# Side-chain edits in a nanobody designed against the PH domain of A-kinase anchor protein 13

Target, the PH domain of human A-kinase anchor protein 13: KLVRDGSVFLKNAAGRLKEVQAVLLTDILVFLQEKDQKYIFASLDQKSTVISLKKLIVREVAHEEKGLFLISMGMTDPEMVEVHASSKEERNSWIQIIQDTIN

Starting nanobody: QVQLVESGGGMVQPGGSLRLSCAASGFTFIEALMSWVRRAPGKGPEWVSTILVEDGITSYADSVKGRFTISRDNAKNTLYLQMNSLKPEDTALYYCTAQARIRTPYYSGVRRYWGQGTQVTVSS

In silico complex, binder last:
């Protein structure tokens, strides 16, 4: 059920990056953050960051080689989330494995 | 300055059609995720349809599938909603909304913007 985990950054509406642990499962992508020496679900702009892979679209961010978009088309309020990896190569690796997991 | 301006609402009989438009400016239109959301009297907002503008990939609420078609004209920076076979329960204020990455000298990030809404009334 676990496909991959690793550190990434979530970008909020104010443009600030927050380091989180991404956990890719077969059916969801979850972001965790450390609080009081424990992991809790990360929040972005006061919203939970548990993302269903059902009808999920993954895209590169234009002019941002470390950036990718997660676009949830199957929710009652479709959302676009900007995620940054540590490098272009890591960004590409995340896109590939998320896309493979969706397929 | 981001602007979303809806038009095309009005009164129509059941079974009729309307086409809504949303003129967009102030962001890179092709990079946006754009949606129609409606608010019926006395009810909360209800998502209707979404298009990922660049790809043309669409999604619809079950209540409108087969009757409504979301589309866009990239040359005119305009979003559309073609509404066919209208029912009294489609009566609502219809909003255009966009999620787009905004880049200024001081920040960049994805933000959500709303239009003023256009009223659609379906009654005999």
């Amino acid at each position: 059920k676990l496909v991959r985990d690793g550190s990434v950054f979530l970008k909020n509406a104010a443009g600030r990056l927050k380091e989180v642990q991404a956990v890719l499962l077969t059916d969801i992508l979850v972001f965790l953050q450390e609080k009081d020496q424990k992991y809790i679900f990360a929040s972005l702009d006061q919203k939970s960051t548990v993302i269903s892979l059902k009808k999920l679209i993954v895209r590169e961010v234009a002019h941002e080689e470390k950036g990718l978009f997660l676009i949830s088309m199957g929710m009652t309020d479709p959302e676009m989330v900007e995620v940054h990896a540590s490098s272009k190569e890591e960004r590409n690796s995340w896109i590939q494995i998320i896309q493979d997991t969706i397929n | 300055q981001v602007q979303l301006v809806e038009s095309g609402g009005g009164m129509v009989q059941p079974g009729g059609s309307l086409r809504l438009s949303c003129a967009a400016s102030g962001f890179t239109f092709i990079e946006a995720l754009m949606s129609w959301v409606r608010r019926a009297p006395g009810k909360g907002p209800e998502w209707v349809s979404t298009i990922l503008v660049e790809d043309g990939i669409t999604s619809y609420a079950d209540s409108v599938k087969g009757r409504f078609t979301i589309s866009r004209d990239n040359a005119k920076n305009t979003l559309y909603l073609q509404m066919n076979s209208l029912k009294p329960e489609d009566t609502a204020l219809y909003y255009c909304t966009a999620q787009a990455r905004i880049r200024t000298p001081y920040y960049s990030g994805v933000r959500r913007y709303w239009g003023q809404g256009t009223q659609v009334t379906v009654s005999s």

The site spans several target strands and their adjoining loops. Target Ile57, Phe69, Ile71, Met73, Pro78 and Met80 form a nonpolar surface, accompanied by the charged Lys11, Lys47, Arg59, Glu64, Asp77, Glu79 and Glu82. The binder meets it with all three binding loops (CDR1, CDR2 and CDR3) and its framework residue Trp47. Numbering is sequential along each chain and follows no antibody scheme. All structures and outcomes here are computed predictions, with no experimental test behind them.

Design 1. The starting binder receives tryptophan in place of Leu33 in CDR1 and histidine in place of Ser108 in CDR3. Leu33 lies against target Ile71, Met73, Pro78, Glu79 and Met80, while Ser108 hydrogen-bonds to target Lys11. The pair is expected to hurt badly and is dropped. The binder can no longer be placed reliably on the target. Tryptophan may be too bulky for leucine's space, but the two effects cannot be separated.

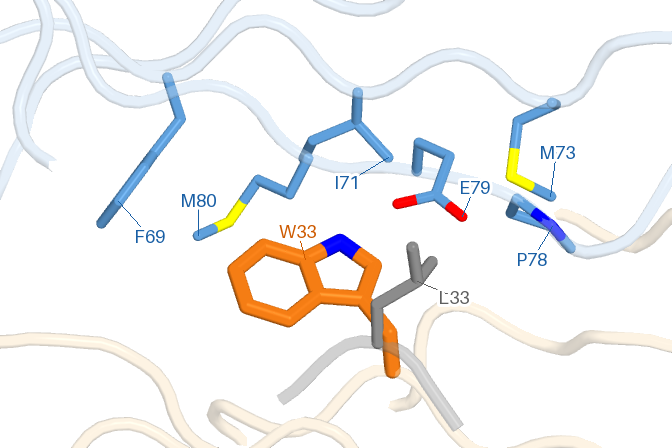
Tryptophan (orange) in place of binder Leu33 (gray), with target residues including Ile71, Met73, Pro78 and Met80 (blue). The close-ups each come from a single predicted structure, whose polar contacts are dashed; the description keeps to bonds found in a majority of the models.

Design 2. Methionine goes in place of Leu52, a CDR2 residue touching target Ile57 and Ile71. This is expected to hurt, so the start remains the running best. Methionine keeps both contacts and reaches target Arg59 and Met73, while binder Trp47 picks up target Asp77. The wider reach may not repay the cost of ordering a more flexible side chain.

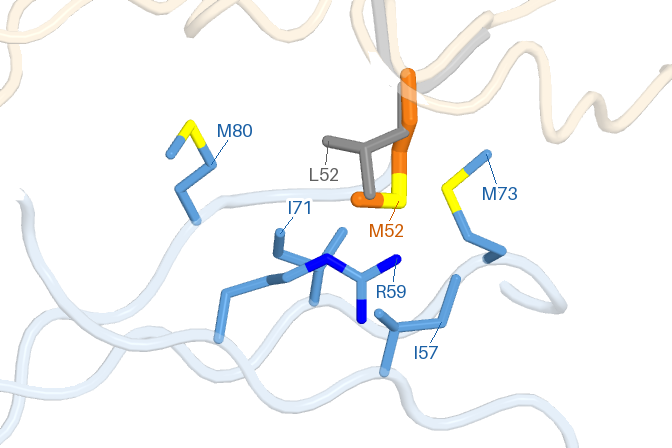
Methionine in place of binder Leu52, with target Ile57, Arg59, Ile71, Met73 and Met80.

Design 3. The edit is leucine in place of Ile30, a CDR1 residue with no stable target contact. It is expected to help and enters the running best. Leucine also stays clear of the target, so contacts do not explain the gain; losing the branch next to the backbone may suit the loop's shape.

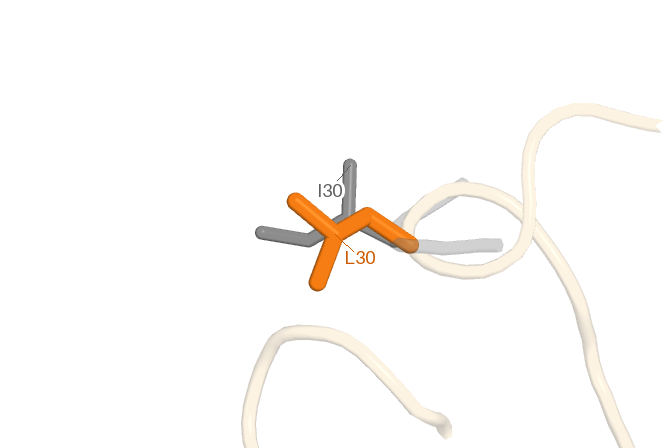
Leucine in place of binder Ile30, with no target residue near enough to show.

Design 4. Glycine in place of the new Leu30 accompanies lysine in place of Gln99 in CDR3. Leu30 has no target partner, whereas Gln99 hydrogen-bonds to the backbone of target Pro78 and Met80 and touches Glu79. Together the edits are expected to hurt greatly, and neither is kept. Gly30 makes no lasting contact. Lys99 forms a salt bridge with target Glu79 and touches Met80, but lacks the backbone bonds and sits near the positive target Lys47. Hydrogen bonds from binder Ser108 to target Lys11 and from binder Arg111 to target Ala13 also disappear. Lost bonds, repulsion and a looser CDR1 could all contribute.

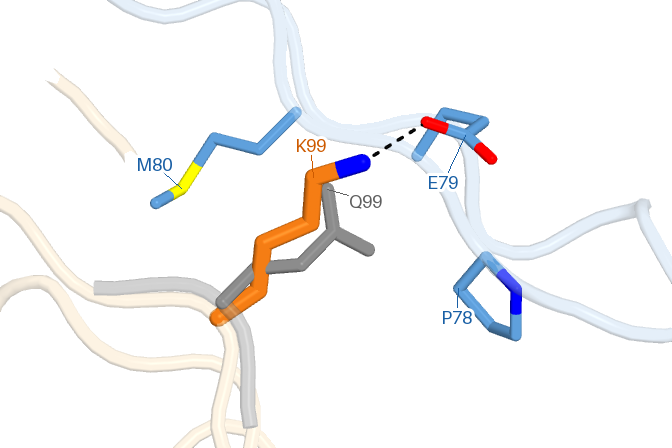
Lysine in place of binder Gln99, with target Pro78, Glu79 and Met80.

Design 5. The binder takes tyrosine in place of Leu33, which rests on the target patch around Ile71 and Met80, and valine in place of Ser108, the partner of target Lys11. These edits are expected to hurt severely and are discarded. No dependable arrangement of the complex emerges. The ring may crowd the patch, and valine lacks serine's hydrogen-bonding hydroxyl, but neither cause is isolated.

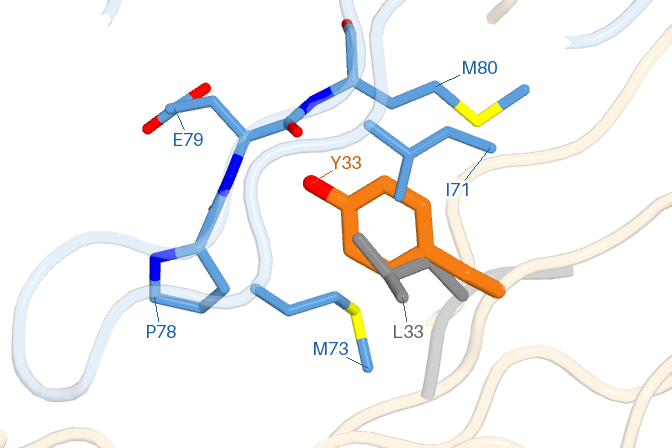
Tyrosine in place of binder Leu33, with target Ile71, Met73, Pro78, Glu79 and Met80.

Design 6. Asparagine in place of Thr28 in CDR1 is paired with proline in place of Ile102 in CDR3. Neither original residue consistently touches the target. The combination is expected to help, and both edits carry forward. The new residues also lack stable contacts, but the interface shifts elsewhere. Binder Glu31 meets target Phe69, binder Glu54 forms a salt bridge with target Arg59, and binder Gln99 settles against target Met80. Binder Leu33 leaves target Met73, and binder Arg101 stops resting on target Val61 and Glu82. Proline may stiffen CDR3 favorably, although the credit belongs to the pair.

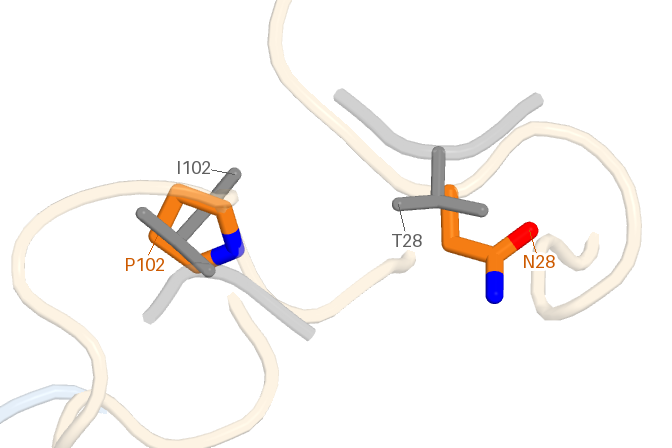
Asparagine in place of binder Thr28 and proline in place of binder Ile102, with no target residue close enough to show.

Design 7. Arginine is tried in place of binder Gln99, which bonds to the backbone of target Pro78 and Met80. The edit is expected to hurt, and glutamine stays. Arginine retains the Met80 contacts and gains a salt bridge with target Glu79, but loses the Pro78 bond. A compact amide that both donates and accepts hydrogen bonds probably matches this backbone better than a long, positive side chain.

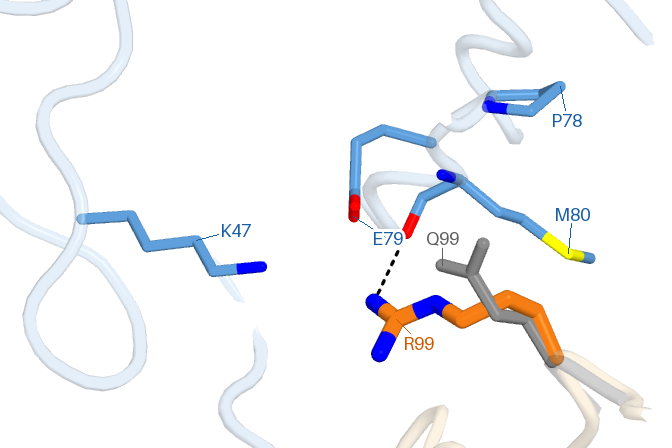
Arginine in place of binder Gln99, with target Lys47, Pro78, Glu79 and Met80.

Design 8. The sole edit is phenylalanine in place of binder Leu33, which now contacts target Ile71, Pro78, Glu79 and Met80. Expected to hurt substantially, it is set aside. The ring touches target Ile71, Met73 and Pro78 but loses Glu79 and Met80. An aromatic residue here is therefore enough for a large predicted loss, probably because it cannot sit as leucine does.

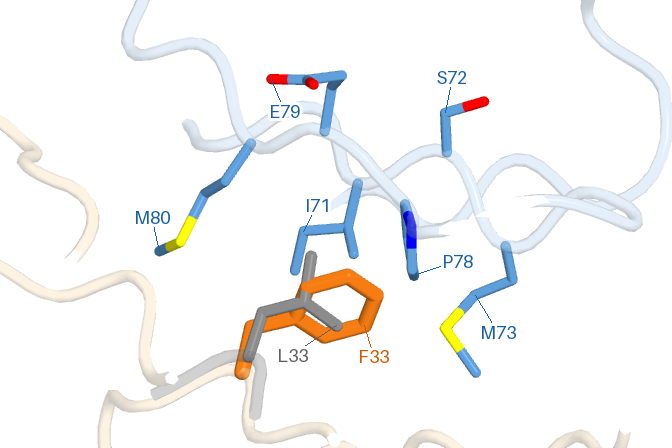
Phenylalanine in place of binder Leu33, with target residues including Ile71, Met73, Pro78 and Met80.

Design 9. Isoleucine goes in place of binder Leu33, the residue spanning target Ile71, Pro78, Glu79 and Met80. The change is expected to hurt and is not kept. Of those partners, isoleucine holds only Ile71 and Met80. Binder Leu52 gains target Met73, while binder Ile57 loses target Ile57. Since leucine and isoleucine are equal in size, the position of the branch appears to matter.

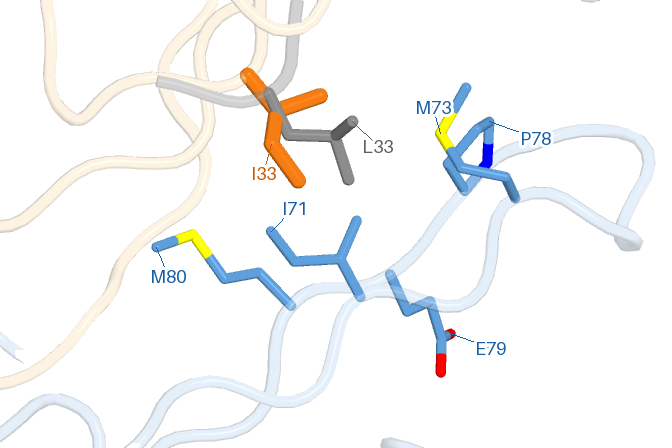
Isoleucine in place of binder Leu33, with target Ile71, Met73, Pro78, Glu79 and Met80.

Design 10. CDR2 receives isoleucine in place of Glu54, which forms a salt bridge with target Arg59. This is expected to help, giving a new running best. Ile54 has no persistent target contact, and binder Gln99 loses its packing against target Met80, so the contacts do not account for the gain. The bridge may be dispensable because binder Asp55 also pairs with Arg59.

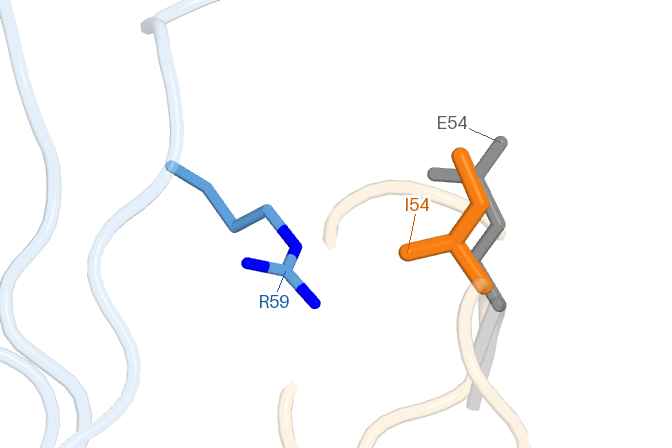
Isoleucine in place of binder Glu54, with target Arg59.

Design 11. Isoleucine in place of Leu33 is tried on the updated binder, where leucine still touches target Ile71, Pro78, Glu79 and Met80. Again it is expected to hurt, and leucine remains. The Pro78 and Glu79 contacts vanish as before, although binder Gln99 regains its packing against target Met80. The repeat supports a preference for leucine's shape.

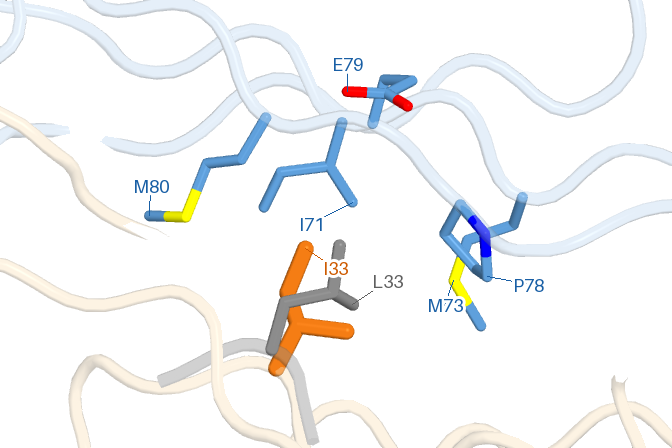
Isoleucine in place of binder Leu33, beside target Ile71, Met73, Pro78, Glu79 and Met80.

Design 12. Leucine in place of Glu31 in CDR1 comes with phenylalanine in place of Val110 in CDR3. Both original residues touch target Phe69, and Val110 also meets target Met80. The edits are expected to hurt markedly, leaving the running best unchanged. Leu31 only grazes Met80, while Phe110 keeps valine's partners. Some packing is gained elsewhere, but binder Gln99 and Arg101 lose their bonds to the backbone of target Pro78 and Ala62, respectively. The larger ring may displace CDR3, though either edit could be responsible.

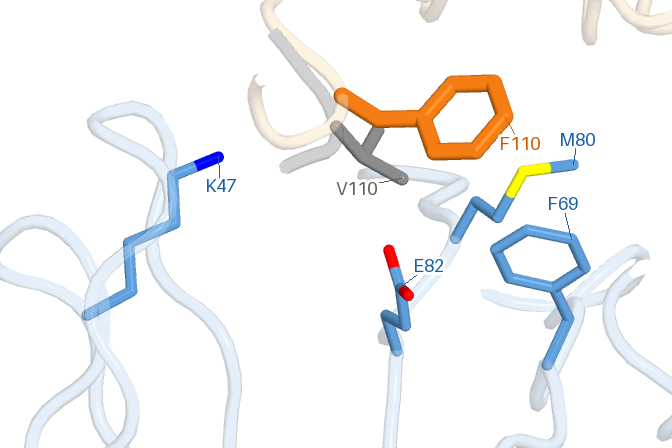
Phenylalanine in place of binder Val110, with target Lys47, Phe69, Met80 and Glu82.

Design 13. Methionine is put in place of both Leu33 in CDR1 and Arg111 in CDR3. The leucine contacts target Ile71, Pro78, Glu79 and Met80, and the arginine lies against target Ala13. This pair is expected to hurt a great deal and is dropped. Met33 trades target Ile71 for Met73, while Met111 retains Ala13. Binder Gln99 and Arg112 gain contacts, and binder Trp47 loses target Asp77. A poorer fit at position 33 would agree with earlier designs, but removing arginine's charge may also matter.

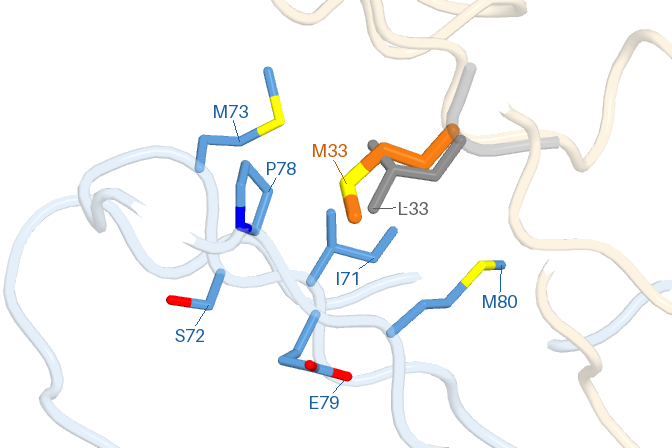
Methionine in place of binder Leu33, with target residues including Ile71, Met73, Pro78 and Met80.

Design 14. Tyrosine goes in place of binder Val110, which sits against target Phe69 and Met80. The edit is expected to hurt sharply, so valine is retained. Tyrosine keeps both partners, and binder Arg101 and Arg112 gain salt bridges with target Glu82 and Glu79, respectively. However, binder Glu31 leaves target Phe69, binder Leu52 leaves target Ile71, and Arg101 loses its bond to target Ala62. As design 12 also suggests, bulk here probably disturbs the wider interface.

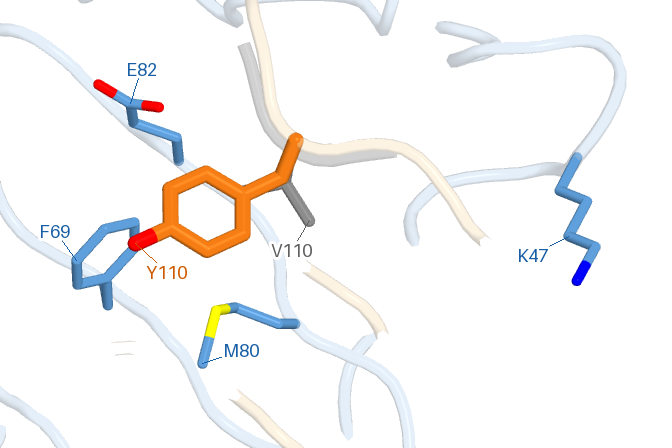
Tyrosine in place of binder Val110, with target Lys47, Phe69, Met80 and Glu82.

Design 15. CDR3 takes tyrosine in place of Arg101. The arginine forms a salt bridge with target Glu64, bonds to the backbone of target Ala62 and touches target Val61 and Phe69, while lying near the like-charged target Lys11. The replacement is expected to hurt and is not adopted. Tyrosine contacts target His63, Phe69 and Glu82, hydrogen-bonding to the last, and binder Arg111 gains a bond to the backbone of target Ala13. These gains apparently do not offset losing the Glu64 and Ala62 interactions.

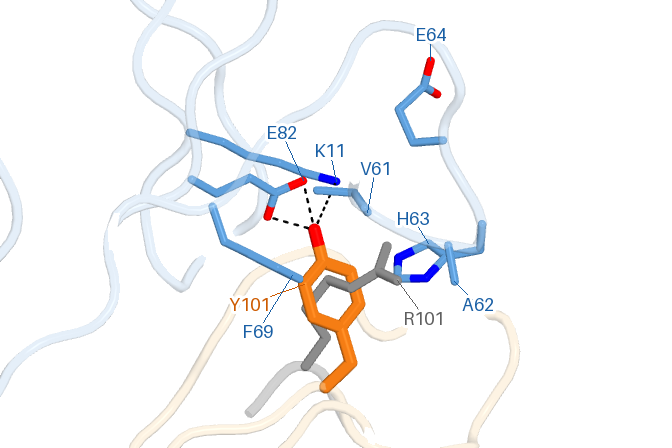
Tyrosine in place of binder Arg101, with target residues including Ala62, His63, Glu64, Phe69 and Glu82.

Design 16. The edit is aspartate in place of Gly109, a CDR3 residue whose backbone hydrogen-bonds to that of target Ala13. It is expected to hurt, and glycine stays. Aspartate touches target Lys11 and forms a salt bridge with target Lys47, but approaches the negative target Glu82. The backbone bond disappears, as do binder Arg101's bridge to target Glu64 and binder Arg111's contact with Ala13. Glycine's small size and flexibility may let the loop approach closely.

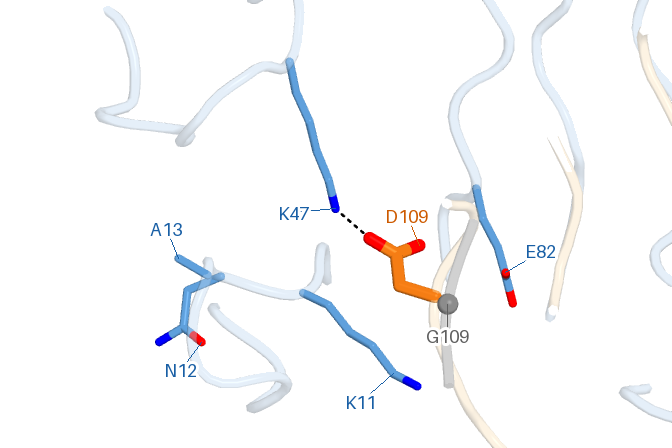
Aspartate in place of binder Gly109, with target Lys11, Asn12, Ala13, Lys47 and Glu82.

The overall best is design 10, with asparagine in place of Thr28, leucine in place of Ile30, isoleucine in place of Glu54 and proline in place of Ile102. Together these edits are expected to help greatly relative to the start, and the interface is predicted with confidence.

Final nanobody: QVQLVESGGGMVQPGGSLRLSCAASGFNFLEALMSWVRRAPGKGPEWVSTILVIDGITSYADSVKGRFTISRDNAKNTLYLQMNSLKPEDTALYYCTAQARPRTPYYSGVRRYWGQGTQVTVSS

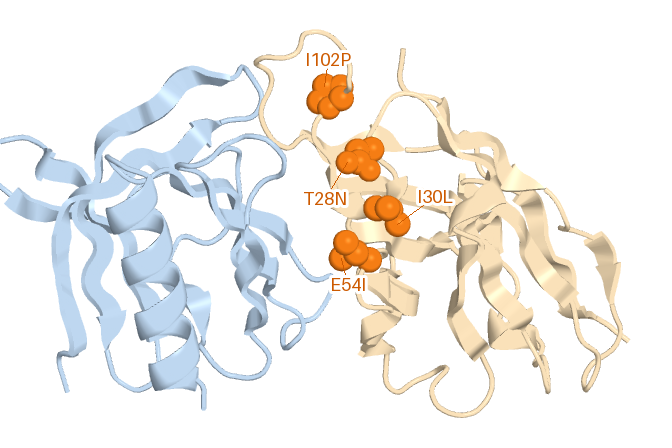
The final complex, with the target pale blue, the binder pale orange and side chains that differ from the start as orange spheres.

Against this target, the predictions favor modest aliphatic side chains on the nonpolar surface: binder Leu33 against target Ile71 and Pro78 through Met80, binder Leu52 against target Ile57 and Ile71, and binder Val110 against target Phe69 and Met80. They also favor hydrogen bonds to the target backbone, supplied by the binder's neutral amide at 99, glycine at 109 and arginine at 101, which also pairs with target Glu64. Binder Trp47, Thr50 and Ile57 add packing, and binder Asp55 and Arg112 pair with target Arg59 and Asp77, though alternatives there are untested.

The predictions disfavor aromatic rings at binder positions 33 and 110, even altered branching at 33, and new salt bridges gained at the expense of backbone hydrogen bonds. All the retained edits end up without stable target contacts, so the favored approach is to preserve the closely fitted core and vary the loop positions around it.